User: The target is a RelE/StbE family addiction module toxin from an unclassified Parcubacteria group: MASVKWSEDALKDLGRIDFVIAERIAAKVTWLEENFADIVPEKLHRDLSGLYKLRVGDYRVEYSVRGDFIIIEAVGHRRDIYRS
The starting antibody Fv is: VH: DVQLQESGPSLVKPSQTLSLTCSVTGDSITSRSWSWIRKFPGNRLEYMGYVSSSGLTLYNPSLKSRISITRDTSKNQYYLDLNSVTTEDTATYYCANGQLDYWGQGTLVTVSA VL: DIVLTQSPATLSVTPGNSVSLSCRASQSINSILHWYQQKSHESPRLLIKYASTLLSGIPSRFSGSGSGTDFTLSINSVETEDFGMYFCQQSFRSPMTFGGGTKLEIK

Here is the predicted structure of the unmutated complex.
Amino acid sequence: MASVKWSEDALKDLGRIDFVIAERIAAKVTWLEENFADIVPEKLHRDLSGLYKLRVGDYRVEYSVRGDFIIIEAVGHRRDIYRS
Amino acid sequence: DVQLQESGPSLVKPSQTLSLTCSVTGDSITSRSWSWIRKFPGNRLEYMGYVSSSGLTLYNPSLKSRISITRDTSKNQYYLDLNSVTTEDTATYYCANGQLDYWGQGTLVTVSA
Amino acid sequence: DIVLTQSPATLSVTPGNSVSLSCRASQSINSILHWYQQKSHESPRLLIKYASTLLSGIPSRFSGSGSGTDFTLSINSVETEDFGMYFCQQSFRSPMTFGGGTKLEIK
């Protein structure tokens, strides 16, 4: 069973997001945790960074998989998700 | 600066519909989500629901059959309707933005025969 | 629903002393917990997001910690303007819920 862990950076990202929207993001992350065995993770881009994405409306959750853990690395609006 | 102001009746009779208005200034009603929260006597807070920037709603399941949140973008206002009220609905009602960092000052609504 | 239990219900303190307020969740909410202050006749004021992130404009004497089920709001050297109600709130799972509050009052 995969288990979700939120990185410090991802929690700081959530701190900049509307609480109501952040609830939807957290719910989708919980869905990801519960259904991870039955999905094919979507890569963030065609690069081989080992990062995956989960879409939540206009927002994107970026995560990695390390052993039995799903590490939530970043959260952002899909138009604003550039490296800064 | 975003400001929110609740308005509506302070007294509602049981079985009636409680209707409140939140007037928003300093931001467009379509730019973010907007919430209703209430505080009962005894300091218990309850999140009632929201309307999103796209007009979608989410309601606390405890209120689902009785609550409606709507908005009027031309007036920059959003609304709470709570049907079939009882004395247990007596509370101070707050509107707030989706980040819950801007709140109206609250309006006390008493439900009494 | 996720129940947030705050303790103590009332905390009496002399200004200048430090205090800690507890919030316990009925199940893990990771770090998705927020803290509010509400003074008499005022609206709630958001102090801390996601357990430990202090909002801009909030005095640095406020801090938050915890994850999972146990969370703490700390106030170093309480000032007279700090008296009032304090609430925790989770946004981990719908519906969002608040704790029952802790009243911080002058000793």
Where is the site?

Reply: It spans a mostly helical stretch from Leu11 to Thr30, plus strand residues Val4 and Trp6. Antibody residues are marked VH or VL and numbered sequentially along each chain; unmarked residues are the target's. All structures and binding effects here are computed, not measured.

User: The start has no reliable pose, so its contacts are unknown. Tell me if combining VH Gln99Ile, VL Ser91Tyr and VL Ser94Lys compromises binding.

Reply: Yes, predicted binding is compromised. No pose settles, so contacts cannot explain why.

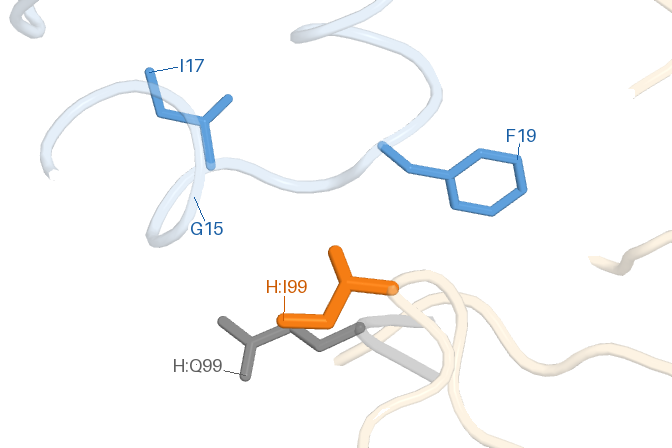
VH Gln99Ile near Gly15, Ile17 and Phe19, with the old binder overlaid on the new pose (old side chain gray, new orange, target blue). The close-ups each come from a single predicted structure, whose polar contacts are dashed; some don't hold up in repeat predictions, and the text doesn't count them.

User: Sort VL Ser91Arg alone into one of three bins: stronger binder, weaker binder, or no change.

Reply: Weaker binder, as modelled, and still without a dependable placement.

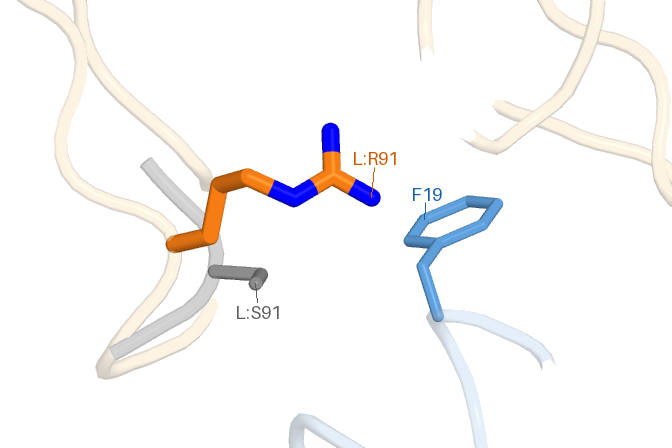
VL Ser91Arg with Phe19.

User: Can you tell me whether VL Ser94Arg improves or worsens binding?

Reply: It worsens predicted binding, again with no pose to interpret. The start remains the running best.

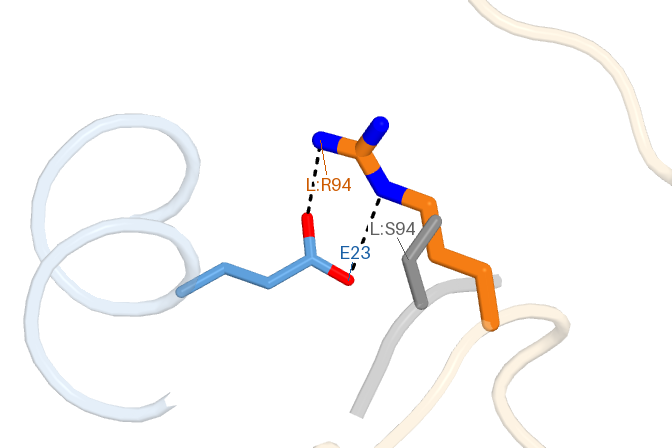
VL Ser94Arg with Glu23.

User: Tell me if VL Asn30His with VL Ile32Phe, both in CDR-L1, compromises binding.

Reply: It doesn't; predicted binding is far stronger, and a credible pose appears. VL His30 rests on Val4, and VL Phe32 on Trp6, Leu14 and Ala26. Flat rings plausibly suit this hydrophobic patch, though neither swap is tested alone. Both enter the running best.

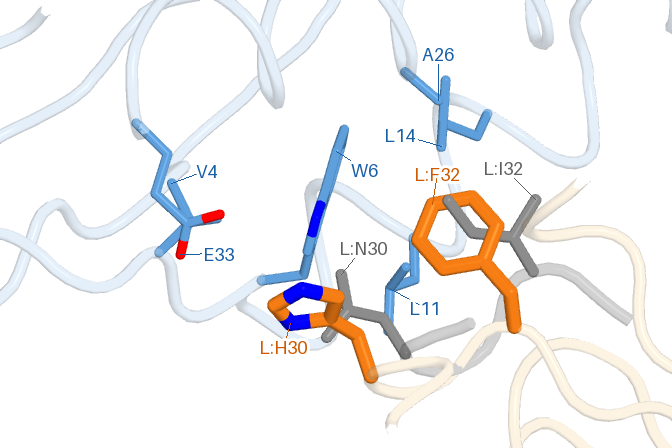
VL Asn30His and VL Ile32Phe with Val4, Trp6, Leu14 and Ala26.

User: VH Ser52 touches Val20, and VL Tyr50 lies against Leu11 and Leu14. Which bin for VH Ser52Arg with VL Tyr50Ser: stronger, weaker or unchanged?

Reply: Much weaker in the prediction, and the pose dissolves. Crowding Val20 or uncovering the leucines could be responsible.

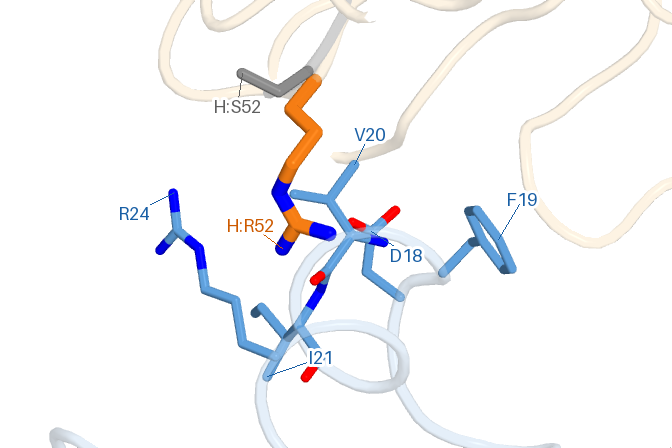
VH Ser52Arg near Val20, overlaid on the earlier pose.

User: VL Phe32 covers Trp6, Leu14 and Ala26, and VL Tyr50 the two leucines. Does VL Phe32Tyr with VL Tyr50Phe improve or worsen binding?

Reply: It worsens predicted binding greatly, leaving no reliable pose. One hydroxyl is added and another removed; the new one may be unwelcome against a nonpolar patch, but either swap could matter.

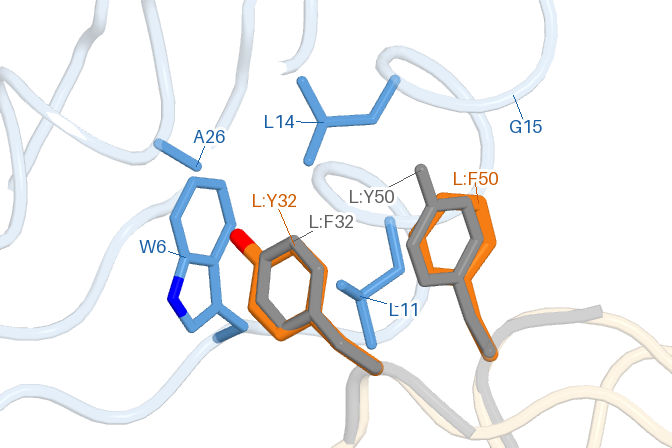
VL Phe32Tyr and VL Tyr50Phe near Trp6, Leu11 and Leu14, overlaid on the earlier pose.

User: VH Gly98 grazes Phe19, and VL Phe92 grazes Thr30. Tell me if VH Gly98Val with VL Phe92Thr compromises binding.

Reply: Yes, severely, in the model, and the placement becomes uncertain. Valine may not fit where glycine does, or the lost ring may matter.

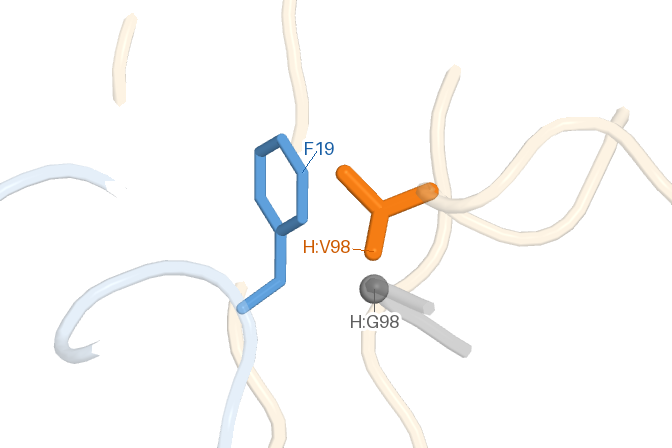
VH Gly98Val with Phe19.

User: VH Leu56 brushes Arg24, while VL Phe32 and VL Tyr50 hold the hydrophobic patch. Sort the trio VH Leu56Phe, VL Phe32Leu and VL Tyr50Lys.

Reply: A far weaker predicted binder, with no settled pose. Removing two rings and bringing a charge near the leucines probably spoils the packing.

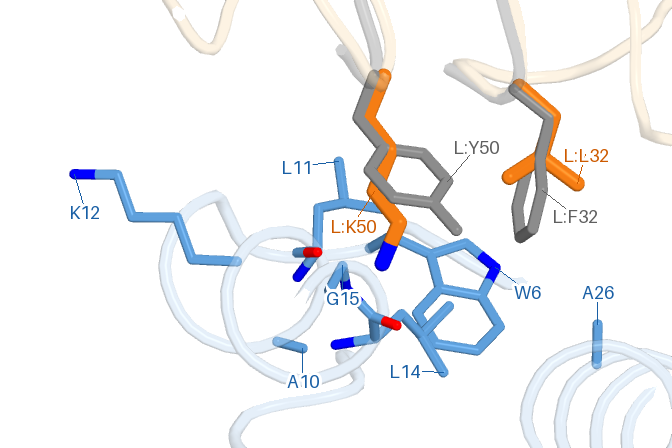
VL Phe32Leu and VL Tyr50Lys near Trp6, Leu11 and Leu14, overlaid on the earlier pose.

User: VL Thr53 leans on Lys12. Can you tell me whether VL Thr53Gln improves or worsens binding?

Reply: It improves predicted binding and joins the running best. VL Gln53 hydrogen-bonds to the Leu11 backbone, probably thanks to its longer reach. The pose shifts: VH Gly98 and VH Gln99 gain bonds to the backbones of Phe19 and Arg16, while VH Tyr50 lets go of Phe19 and Glu23.

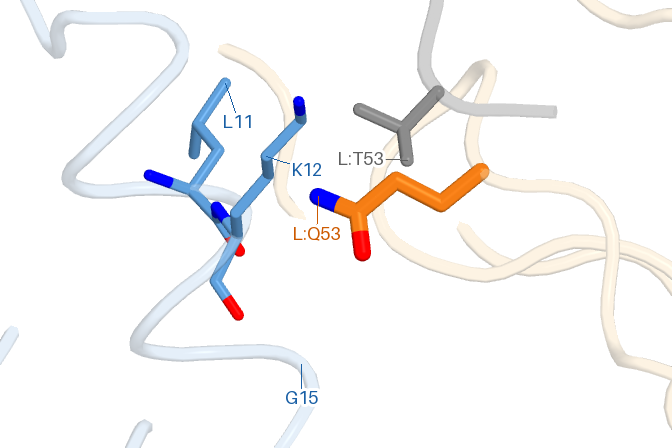
VL Thr53Gln with Leu11, Lys12 and Gly15.

User: VH Ser33 hydrogen-bonds to Asp18, VH Gln99 to the Arg16 and Ile17 backbones, and VL Gln89 skims Phe19. Tell me if VH Ser33Arg, VH Gln99Asn and VL Gln89Glu together compromise binding.

Reply: Yes, predicted binding falls sharply, and no trustworthy pose remains. Arginine may crowd the target's loop, asparagine may fall short of it, and glutamate may bury a charge.

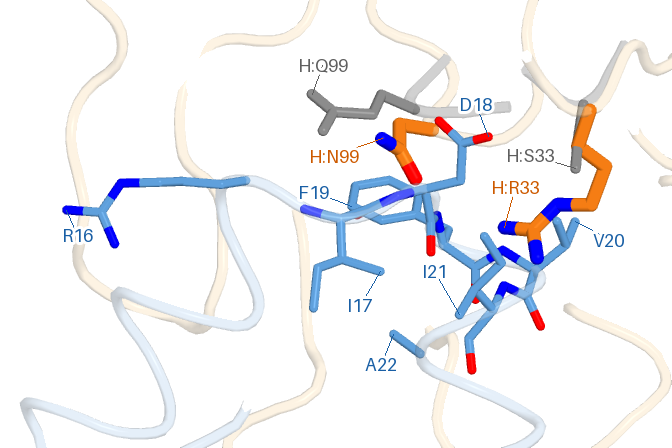
VH Ser33Arg and VH Gln99Asn near Arg16, Ile17 and Asp18, overlaid on the earlier pose.

User: VL His34 sits against Phe19, and VL Arg93 lightly touches Glu23 and Thr30. Which bin for VL His34Phe with VL Arg93Lys?

Reply: Weaker binder, by prediction. VL Phe34 still meets Phe19, but VL Lys49 and VL Tyr50 lose it, and VL Lys93 grazes only Glu23. The larger ring may disturb the fit around Phe19.

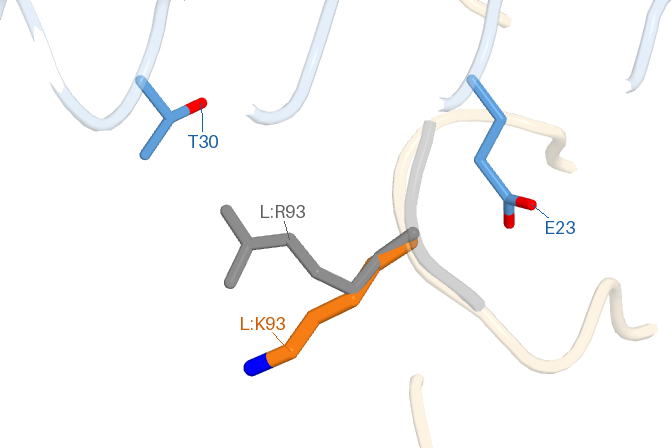
VL Arg93Lys with Glu23 and Thr30.

User: VL Tyr50 now covers Leu14, Gly15 and Phe19, VL Phe92 meets Ala26, and VL Arg93 still brushes Glu23 and Thr30. Do VL Tyr50Arg, VL Phe92Thr and VL Arg93Tyr improve or worsen binding?

Reply: They worsen modelled binding greatly, and the pose is lost. Stripping two rings from largely nonpolar surfaces is a likely cause.

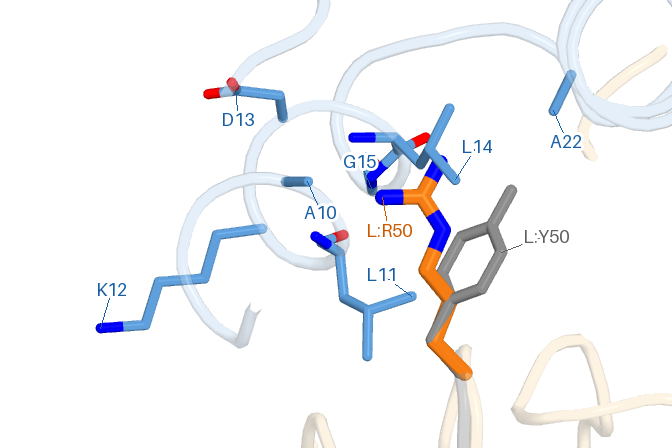
VL Tyr50Arg near Leu11, Leu14 and Gly15, overlaid on the earlier pose.

User: VH Tyr50 contacts Val20 and hydrogen-bonds to Arg24; VH Leu100 contacts Phe19. Tell me if VH Tyr50Leu with VH Leu100Pro compromises binding.

Reply: Yes, heavily, as computed. VH Leu50 touches Phe19 and Val20, but VH Pro100 makes no lasting contact, and the bonds from VH Gly98 to Phe19 and VH Gln99 to Arg16 vanish. Proline may distort CDR-H3.

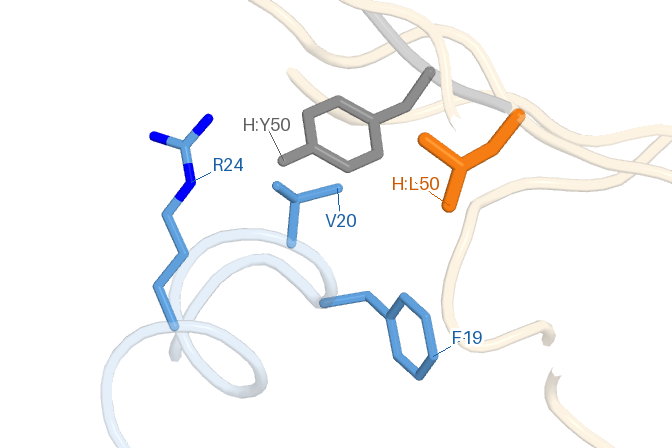
VH Tyr50Leu with Phe19, Val20 and Arg24.

User: From those same contacts for VH Tyr50 and VL Arg93, sort VH Tyr50Ala with VL Arg93Leu.

Reply: A much weaker predicted binder. The antibody moves, with VH Ala50 grazing Ser49 and VL Leu93 landing on Val65 and Arg66. Alanine may be too small to hold Val20, and leucine cannot make arginine's polar contacts.

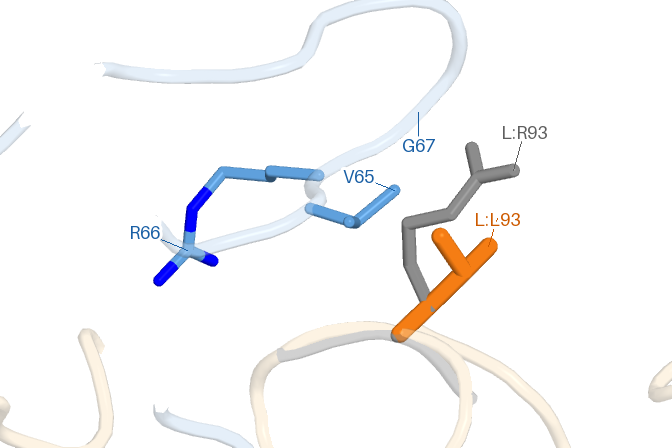
VL Arg93Leu near Val65 and Arg66, with the old binder overlaid on the new pose.

User: VH Tyr50 holds Val20 and Arg24, VH Leu58 skims Glu23, and VL Phe92 rests on Ala26. Do VH Tyr50His, VH Leu58Gly and VL Phe92Tyr improve or worsen binding?

Reply: They improve predicted binding, and all three enter the running best. VH His50 keeps Val20 without the Arg24 bond, and VH Gly58 has no persistent contact. VL Tyr92 keeps Ala26 and adds a hydrogen bond to Thr30, which may help, though no swap is isolated.

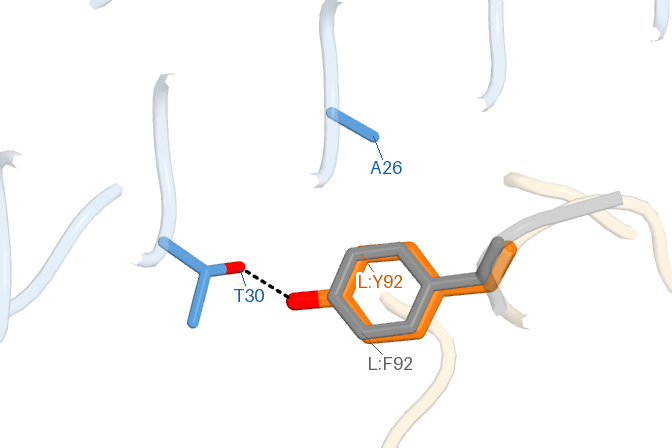
VL Phe92Tyr with Ala26 and Thr30.

User: Which design is best overall?

Reply: That one, with a confident modelled interface and far better predicted binding than the start: VH: DVQLQESGPSLVKPSQTLSLTCSVTGDSITSRSWSWIRKFPGNRLEYMGHVSSSGLTGYNPSLKSRISITRDTSKNQYYLDLNSVTTEDTATYYCANGQLDYWGQGTLVTVSA VL: DIVLTQSPATLSVTPGNSVSLSCRASQSIHSFLHWYQQKSHESPRLLIKYASQLLSGIPSRFSGSGSGTDFTLSINSVETEDFGMYFCQQSYRSPMTFGGGTKLEIK

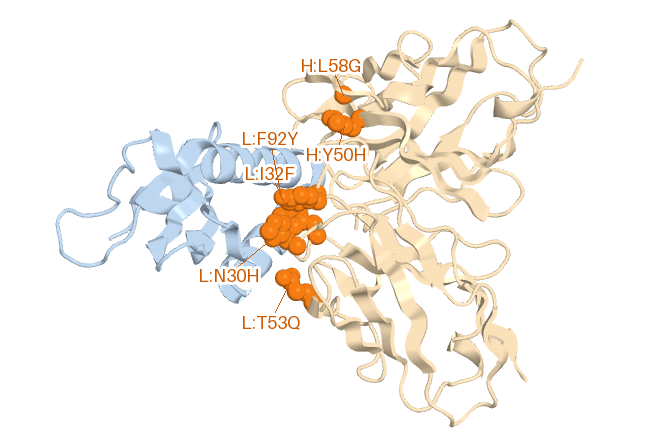
The final complex, target pale blue and binder pale orange, with side chains changed from the start as orange spheres.

User: What does this target want from a binder?

Reply: The predictions favor rings over its hydrophobic face: VL His30 and VL Phe32 around Trp6, VL Tyr50 across Leu11 and Leu14, and VH His50 on Val20. Phe19 is central, surrounded by VL His34, VL Tyr50, VL Ser91, VL Met96 and VH Leu100.

They also favor hydrogen bonds around that core: side chains from VL Gln53 and VL Lys49 to the Leu11 and Gly15 backbones, main chain from VH Ser33 and VH Gly98 to Asp18 and Phe19, and VL Tyr92 and VL Arg93 to Thr30.

They disfavor replacing VL Phe32 or VL Tyr50, enlarging VH Gly98 or VL Ser91, and putting proline at VH 100. Most of those warnings come from combined swaps, so individual blame remains uncertain.